# Fitting a nanobody to a ThiS family protein

The target was a ThiS family protein from Flavobacteriales. The surface covered by the nanobody centred on strands bearing hydrophobic side chains, bordered by loops and a helix with acidic residues.

Target sequence: MEISYFGEIAEKTNKTSENLQEISDVNSLITFLKITYHLNESDFQIAVNHSIIEISEEKNLEEIDEIAVLSAFAGG

Starting nanobody: QVQLQESGGGLVQPGGSLRLSCAASGSISSIDAIGWYRQAPGKQREPVAISLTEDFLVYAEPVKGRFTISRDNAQNKVYLQMNSLKPEDTAVYYCWLEISRPYEDSWGQGTQVTVSS

The two are predicted to dock like this:
Amino acid sequence: MEISYFGEIAEKTNKTSENLQEISDVNSLITFLKITYHLNESDFQIAVNHSIIEISEEKNLEEIDEIAVLSAFAGG
Amino acid sequence: QVQLQESGGGLVQPGGSLRLSCAASGSISSIDAIGWYRQAPGKQREPVAISLTEDFLVYAEPVKGRFTISRDNAQNKVYLQMNSLKPEDTAVYYCWLEISRPYEDSWGQGTQVTVSS
């Protein structure tokens, strides 16, 4: 599946996108981002098919899903 | 330095509509993302709608289908059209943007939206 990176996240990953084959759900994607790019969960948020996903939401990801990773800012 | 000024907030009945505006000024030659966050009393600030590019828009689930973000790059403005408003939409709404080189973000002062009969 293709993951698109935006804003500061694109800078931190040094990529605008990448293809990942072994990611099947949002939690696996979060783990990949934390391990591979040393991101904190508080630094990013994920949108699937144009919907911003809450961290507590378990969601399966499919090859056709549009996945975006963008900056998150402290919600107060 | 980028400065943001929100307007359009107010008191509205459930089911009503409001349109928020945000004017950006200063050195804004390379806006990456622009959008809206909100904060209800006693809650954390949360995303509402973000324009990641001119053509790639994302929304929080509770507002998807009811709110529409749009931007006018010629005037350096972003709008949030809020339809079918509910009491749970009551919050201070903040305009937000992120610029590149160097990466930094800016916040507006906030505009109060109150949905109540």
């Amino acid at each position: 599946m293709e993951i698109s990176y935006f804003g500061e996240i694109a800078e931190k990953t040094n990529k605008t996108s990448e293809n990942l084959q072994e990611i099947s759900d949002v939690n696996s994607l979060i783990t990949f981002l934390k391990i591979t790019y040393h991101l904190n969960e508080s630094d990013f948020q994920i949108a699937v098919n144009h919907s911003i996903i809450e961290i507590s939401e378990e969601k399966n990801l499919e090859e056709i899903d549009e996945i975006a990773v963008l900056s998150a800012f402290a919600g107060g | 330095q980028v400065q943001l000024q929100e307007s359009g907030g107010g008191l509205v009945q459930p089911g009503g509509s409001l349109r928020l505006s945000c004017a950006a000024s200063g050195s804004i030659s390379s806006i990456d993302a622009i959008g809206w966050y909100r904060q209800a009393p006693g809650k954390q600030r949360e995303p509402v709608a973000i324009s990641l590019t001119e053509d790639f828009l994302v929304y929080a689930e509770p507002v998807k289908g009811r709110f529409t973000i749009s931007r006018d790059n010629a005037q350096n403005k972003v709008y949030l059209q809020m339809n079918s408003l509910k009491p749970e939409d009551t919050a201070v709404y903040y305009c937000w943007l992120e610029i590149s080189r160097p990466y930094e973000d800016s916040w507006g002062q906030g505009t109060q939206v109150t949905v109540s009969s």

Every structure and binding outcome described here was computed rather than measured. Numbering runs sequentially along each chain, without an antibody scheme, and residues belong to the nanobody unless assigned to the target. Each variant was made from the running best, initially the starting design, and only substitutions that improved on it were carried forward.

## 1. Positions 50 and 58

In CDR2, the first variant changed isoleucine 50 to glutamate and valine 58 to leucine. Ile50 had grazed target Gln45, Ile52 and Leu70, while Val58 rested against target Ala47, His50 and Ile52. The variant seemed, by prediction, to bind less strongly than the running best. Glu50 hydrogen-bonded to target Gln45, and Leu58 additionally reached target Leu70. Placing a charge beside hydrophobic residues may have cost more than these contacts returned.

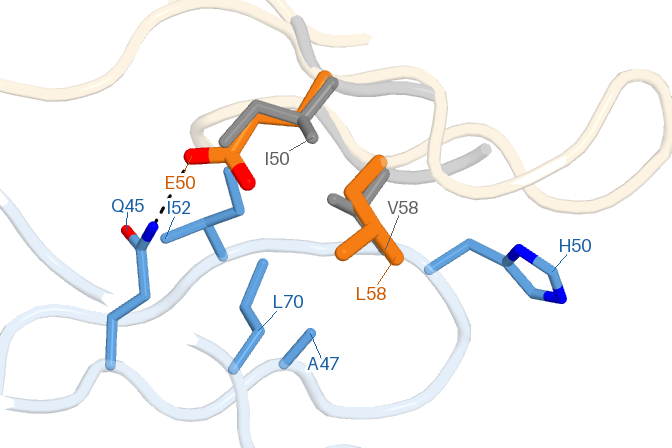
Isoleucine 50 to glutamate and valine 58 to leucine, with old side chains gray, new ones orange, and target Gln45, His50, Ile52 and Leu70 blue. Throughout, dashed lines are the polar contacts of just the one model drawn; the text follows the consensus of the predictions, so the two can differ.

## 2. Positions 52 and 103

Leucine 52 to isoleucine was paired with tyrosine 103 to serine. Leu52 in CDR2 had contacted target Phe6 and Leu70, and Tyr103 in CDR3 had covered target Gly7, Glu8 and Glu11. Predicted binding greatly underperformed the running best. No reliable binding arrangement emerged, perhaps because separate patches were disturbed together.

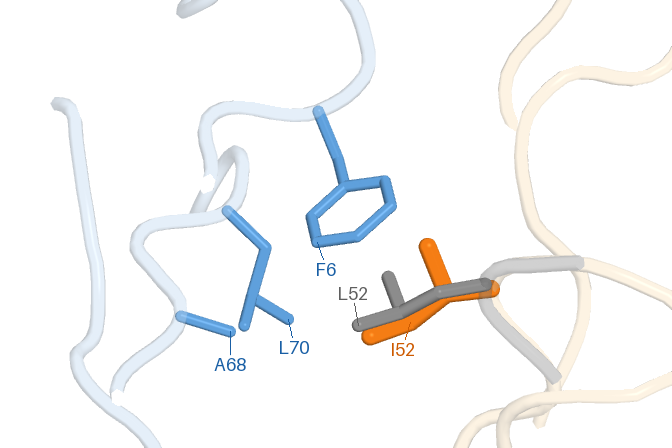
Leucine 52 to isoleucine, beside target Phe6, Ala68 and Leu70.

## 3. Positions 52 and 56

Leucine 52 to isoleucine next accompanied phenylalanine 56 to histidine. Both original residues had touched target Phe6, with Phe56 also meeting target His50 and Ala68. The computed outcome for target engagement was a loss. Ile52 kept the leucine's partners, but His56 no longer reached target Ala68, suggesting that a smaller, more polar ring suited this patch less well.

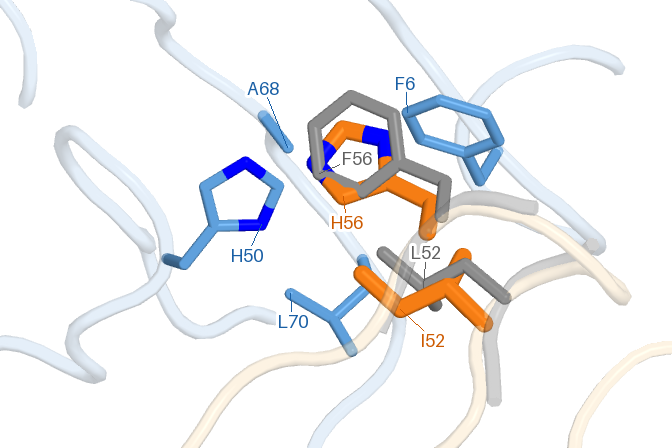
Leucine 52 to isoleucine and phenylalanine 56 to histidine, with target Phe6, His50, Ala68 and Leu70.

## 4. Positions 52 and 103

Leucine 52 to isoleucine, beside target Phe6 and Leu70, was combined with tyrosine 103 to histidine, beside target Gly7, Glu8 and Glu11. This variant was predicted to be a much worse binder than the running best. Its placement on the target was uncertain, so keeping a ring at 103 was apparently insufficient alongside Ile52.

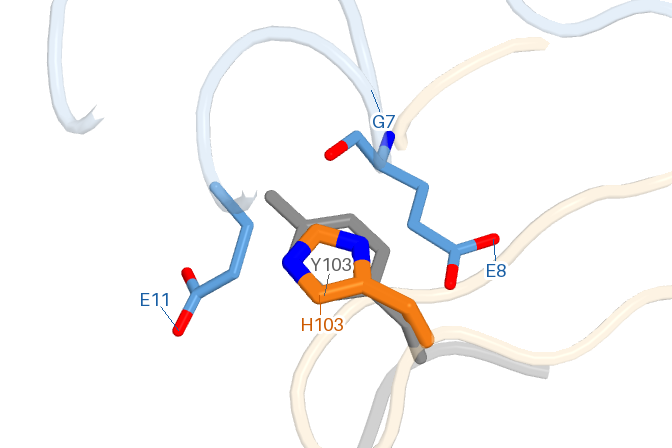
Tyrosine 103 to histidine, laid onto the earlier design's pose, near target Gly7, Glu8 and Glu11.

## 5. Positions 58 and 59

The substitutions were valine 58 to tyrosine and tyrosine 59 to phenylalanine. Val58 had sat against target Ala47, His50 and Ile52, and Tyr59 had paired backbone to backbone with the latter two. Interaction with the target was expected to be strongly disfavoured. The complex could not be modelled reliably. Since phenylalanine can make the same backbone bonds, crowding at 58 was the likelier cause.

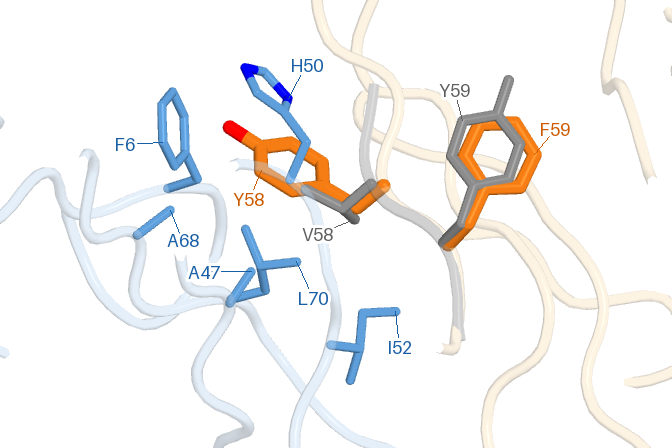
Valine 58 to tyrosine and tyrosine 59 to phenylalanine, near target Ala47, His50 and Ile52.

## 6. Positions 50 and 98

Isoleucine 50 to tyrosine came with glutamate 98 to aspartate. Ile50 had lightly touched target Gln45, Ile52 and Leu70, while Glu98 in CDR3 hydrogen-bonded to target Ser71 near target Glu8. Modelled binding was weaker than that of the running best. Tyr50 bonded to target Gln45 and Asp98 retained the serine bond, but Tyr103 lost target Gly7 and Glu11. The shorter acid may have shifted CDR3.

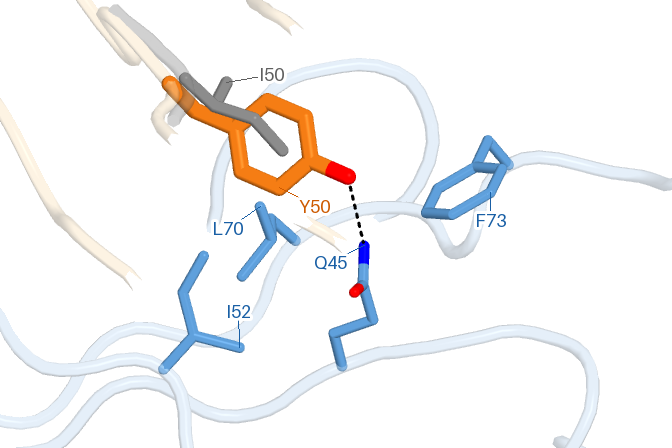
Isoleucine 50 to tyrosine, among target Gln45, Ile52, Leu70 and Phe73.

## 7. Positions 52 and 57

This variant changed leucine 52 to isoleucine and leucine 57 to tyrosine. Leu52 had met target Phe6 and Leu70, and the Leu57 backbone had bonded to target His50. The prediction suggested far weaker binding than the running best. Without a dependable structure, contacts could not explain the drop.

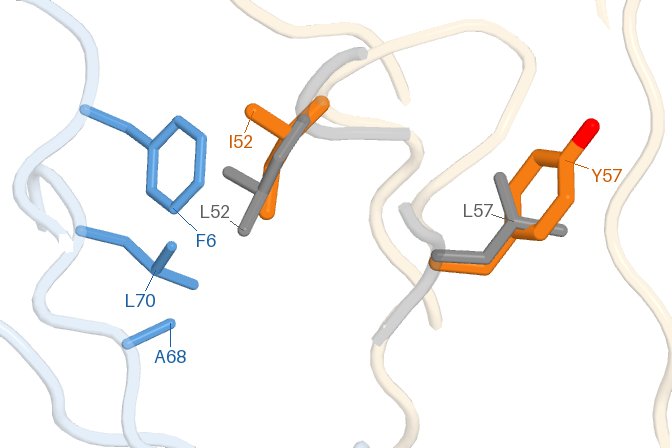
Leucine 52 to isoleucine and leucine 57 to tyrosine, with target Phe6, Ala68 and Leu70.

## 8. Positions 52 and 56

Leucine 52 to phenylalanine and phenylalanine 56 to tyrosine enlarged side chains that had lain against target Phe6. Computed binding underperformed the running best. Both positions kept their partners and Val58 reached target Leu70, but framework Tyr37 lost its hydrogen bond to target Gln45. The added bulk may have nudged the nanobody out of position.

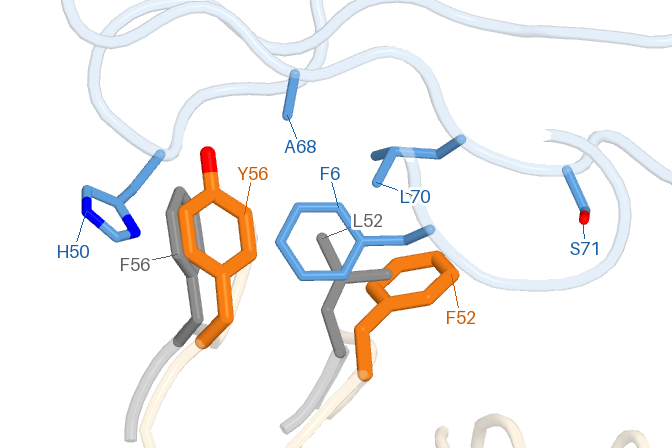
Leucine 52 to phenylalanine and phenylalanine 56 to tyrosine, beside target Phe6, His50, Ala68 and Leu70.

## 9. Positions 32 and 103

Aspartate 32 to threonine, in CDR1, joined tyrosine 103 to serine. Asp32 had brushed target Gly7, while Tyr103 covered target Gly7, Glu8 and Glu11. The predicted result was a loss of binding. Thr32 remained peripheral, and Ser103 hydrogen-bonded to target Glu8 but gave up the tyrosine's other partners. That bond probably could not replace the ring's broad contact.

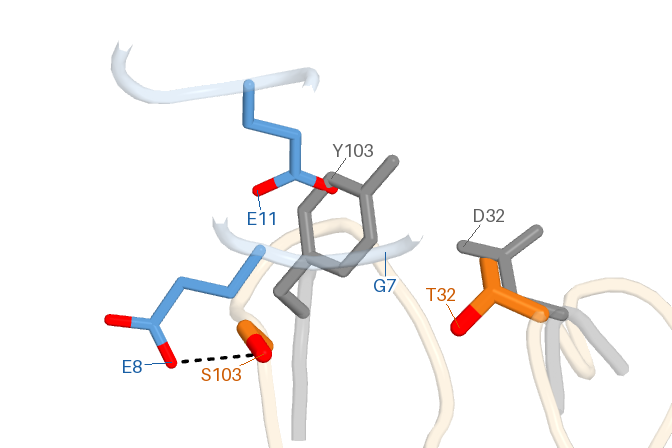
Aspartate 32 to threonine and tyrosine 103 to serine, near target Gly7, Glu8 and Glu11.

## 10. Positions 57 and 96

Leucine 57 to methionine was paired with tryptophan 96 to tyrosine. Leu57 had bonded through its backbone to target His50, and Trp96 in CDR3 had leaned on target Phe73. The variant was a better predicted binder than the running best, and both substitutions were carried forward. Met57 kept the backbone bond and Lys64 gained contact with target His50. However, Tyr96 had no consistent partner, and Tyr103 lost target Gly7 and Glu11. The contacts did not readily explain the gain.

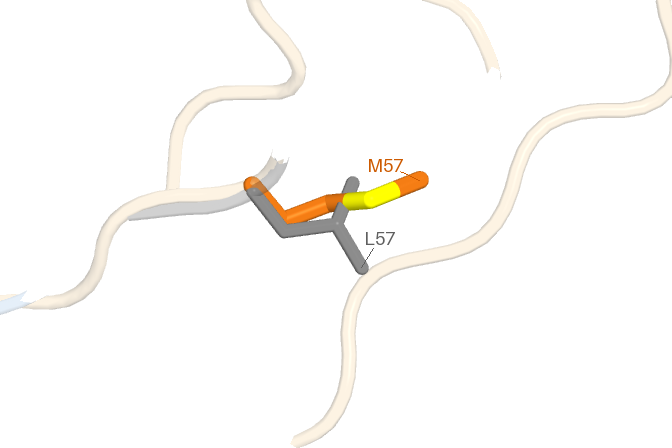
Leucine 57 to methionine, with no target residue close enough to draw.

## 11. Positions 50 and 59

Isoleucine 50 to tyrosine accompanied tyrosine 59 to arginine. Ile50 now rested on target Ile52 and Leu70, while Tyr59 shared backbone bonds with target His50 and Ile52. Interaction was predicted to be heavily disfavoured. Arg59 preserved those bonds, but Tyr50 lost target Ile52, and Lys64 lost its bond to the target Asn49 backbone. Either the larger ring or a new positive charge near Lys64 could have been responsible.

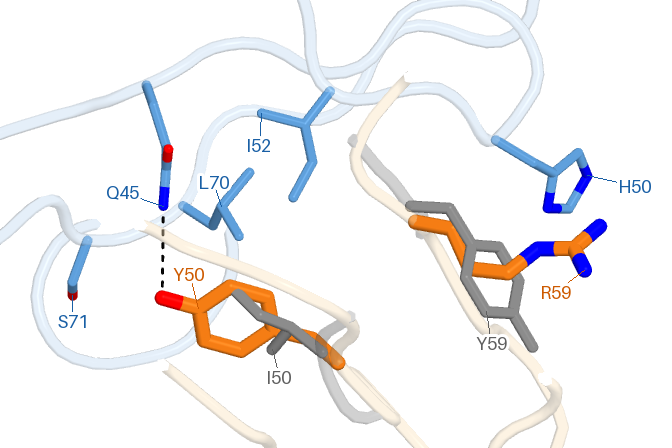
Isoleucine 50 to tyrosine and tyrosine 59 to arginine, with target Gln45, His50, Ile52 and Leu70.

## 12. Positions 56 and 105

The substitutions were phenylalanine 56 to tyrosine and aspartate 105 to proline. Phe56 had touched target Phe6, His50 and Ala68, whereas Asp105 in CDR3 by now lacked a stable partner. Modelled binding was stronger than that of the running best, and both were kept. Tyr56 lost target Ala68, but Pro105 and Tyr96 both met target Phe73. A nonpolar proline plausibly suited that aromatic ring better than an acid did, although neither substitution was tested alone.

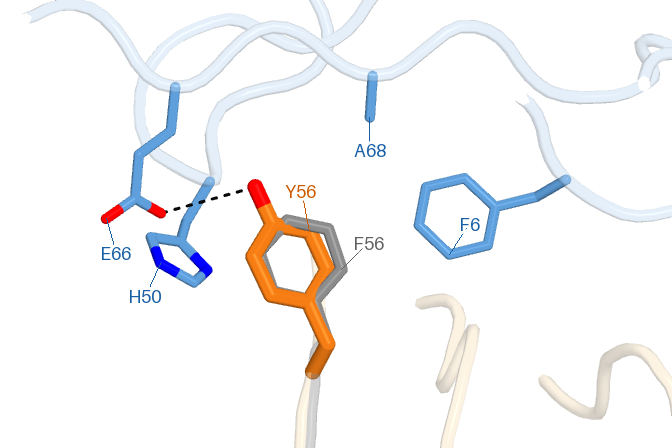
Phenylalanine 56 to tyrosine, beside target Phe6, His50, Glu66 and Ala68.

## 13. Positions 52 and 96

Leucine 52 to glutamate came with the reversion of tyrosine 96 to tryptophan. Leu52 had contacted target Phe6 and Leu70, and Tyr96 target Phe73. In the prediction, the variant appeared to bind less strongly than the running best. Those contacts survived and Arg101 gained a salt bridge to target Glu11, but Tyr37 lost its bond to target Gln45. Holding a carboxylate against hydrophobic side chains was probably costly.

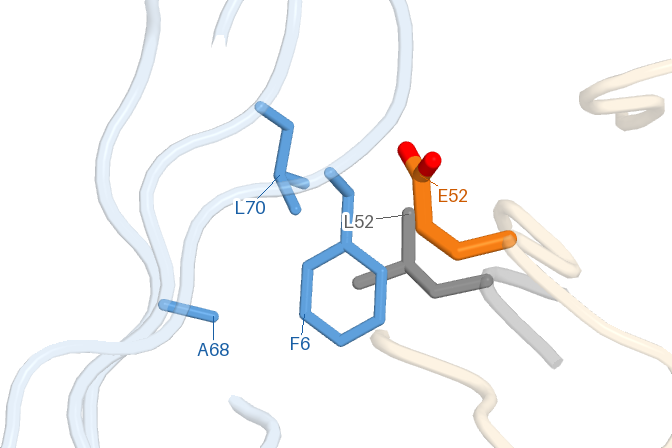
Leucine 52 to glutamate, near target Phe6, Ala68 and Leu70.

## 14. Positions 98 and 100

Within CDR3, glutamate 98 to arginine joined serine 100 to alanine. Glu98 had bonded to target Ser71, and Ser100 had skimmed target Glu11. Expected binding fell short of the running best. Although Arg101 and Tyr103 gained bonds to target Glu11, Arg98 made only glancing contacts, Ala100 had no steady partner, and Tyr96 and Pro105 lost target Phe73. The long arginine may have unsettled the loop.

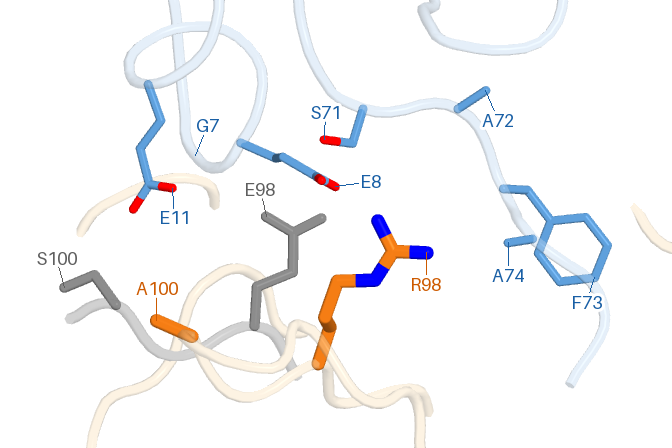
Glutamate 98 to arginine and serine 100 to alanine, with target Glu8, Glu11, Ser71 and Phe73.

## 15. Positions 32 and 58

This variant changed aspartate 32 to arginine and valine 58 to methionine. Asp32 had touched target Gly7, near the like charge of target Glu11, and Val58 had met target Ala47, His50 and Ile52. The computed outcome was a large loss, with no trustworthy bound arrangement. The charge reversal looked complementary, but either longer side chain may have lacked room.

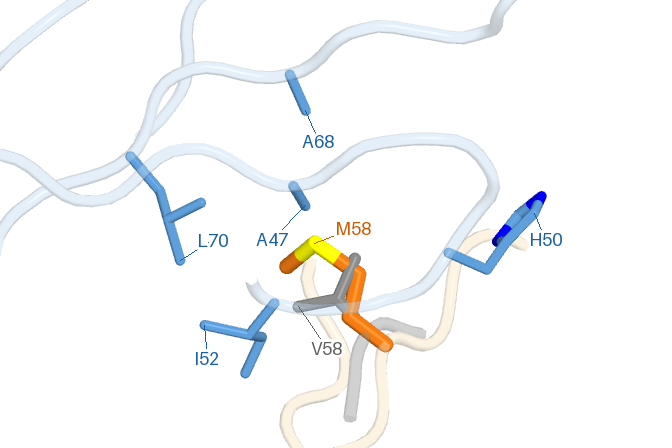
Valine 58 to methionine, among target Ala47, His50, Ile52 and Leu70.

## 16. Positions 100 and 102

Serine 100 to proline was combined with proline 102 to threonine. Ser100 had only brushed target Glu11, and Pro102 had no lasting contact. The variant was predicted to be a better binder than the running best, which it replaced. Pro100 settled against target Gly7 and Glu11, Thr102 grazed target Glu8, and framework Arg45 formed a backbone bond with target Gly75. Relocating the rigid proline may have shaped CDR3 to fit the helix.

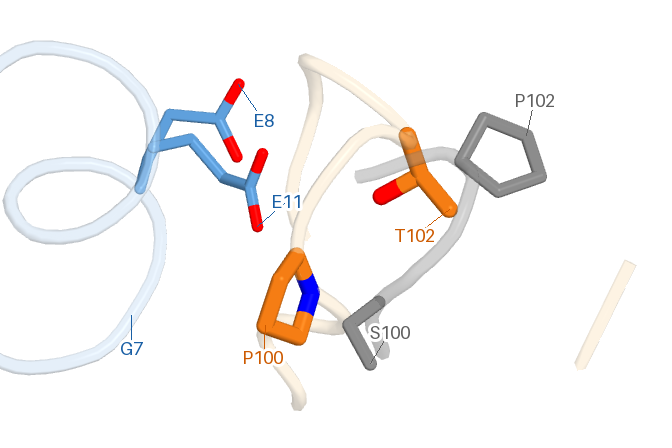
Serine 100 to proline and proline 102 to threonine, beside target Gly7, Glu8 and Glu11.

## 17. Positions 52 and 99

Leucine 52 to phenylalanine accompanied isoleucine 99 to leucine. Leu52 had lain against target Phe6 and Leu70, while Ile99 scarcely reached target Glu8. Interaction was expected to be sharply disfavoured. Phe52 kept the leucine's partners, but Leu99 had no stable contact, Thr53 lost target Phe6, and the bonds from Glu98 to target Ser71 and Arg45 to target Gly75 disappeared. As in variant 8, a ring at 52 may have displaced other contacts.

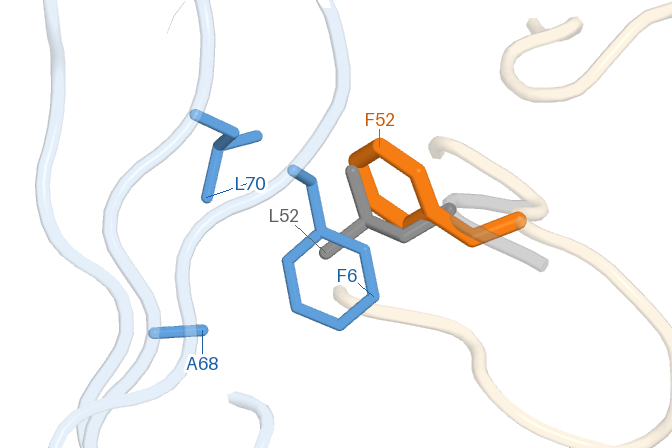
Leucine 52 to phenylalanine, with target Phe6, Ala68 and Leu70.

## 18. Positions 96 and 98

Tyrosine 96 to tryptophan was paired with glutamate 98 to arginine. Both old residues had touched target Phe73, and Glu98 had bonded to target Ser71 and the backbone of target Glu8. Modelled binding was far weaker than that of the running best. Trp96 retained its partner and Arg98 formed salt bridges with target Glu8 and Glu11. Yet the glutamate's hydrogen bonds vanished, as did the Tyr37 bond to target Gln45, suggesting that these mattered more than matching charges.

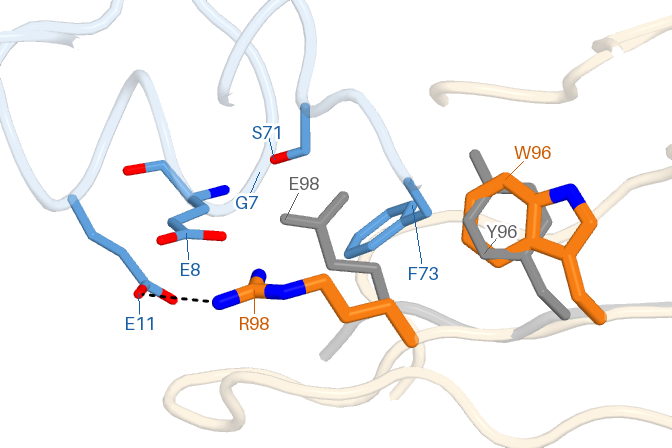
Tyrosine 96 to tryptophan and glutamate 98 to arginine, near target Glu8, Glu11, Ser71 and Phe73.

## What this target wants from a binder

The overall best was variant 16, predicted to bind far better than the start. It carried Met57 and Tyr96 from variant 10, Tyr56 and Pro105 from variant 12, and its own Pro100 and Thr102.

Final nanobody: QVQLQESGGGLVQPGGSLRLSCAASGSISSIDAIGWYRQAPGKQREPVAISLTEDYMVYAEPVKGRFTISRDNAQNKVYLQMNSLKPEDTAVYYCYLEIPRTYEPSWGQGTQVTVSS

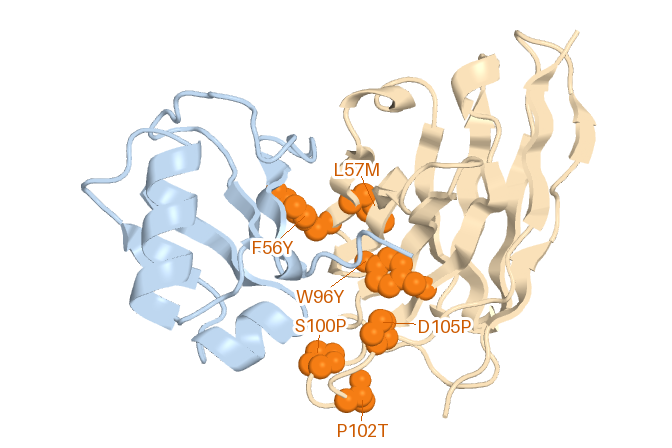
The final complex, with the target pale blue, the nanobody pale orange, and side chains differing from the start as orange spheres.

Across the target's strands, the predictions favoured compact hydrophobic side chains in Ile50, Leu52 and Val58, plus an aromatic ring at 56 against target Phe6 and His50. In the final model, Tyr56 also hydrogen-bonded to target Glu66. Positions 57 and 59 contributed through their backbones, both bonding to target His50 and the latter also to target Ile52.

Around target Phe73, they favoured a cluster of rings: Tyr37, Tyr96, Pro105 and Trp107. Near the helix, they favoured Glu98 as a hydrogen-bond acceptor despite the nearby acids, with Pro100 supplying close contact and Arg101 a salt bridge to target Glu11.

The predictions argued against beta-branched, aromatic or charged replacements at 52, glutamate or tyrosine at 50, larger residues at 58, aspartate or arginine at 98, and smaller residues at 103. Because substitutions always came in pairs, each of these preferences remained an inference.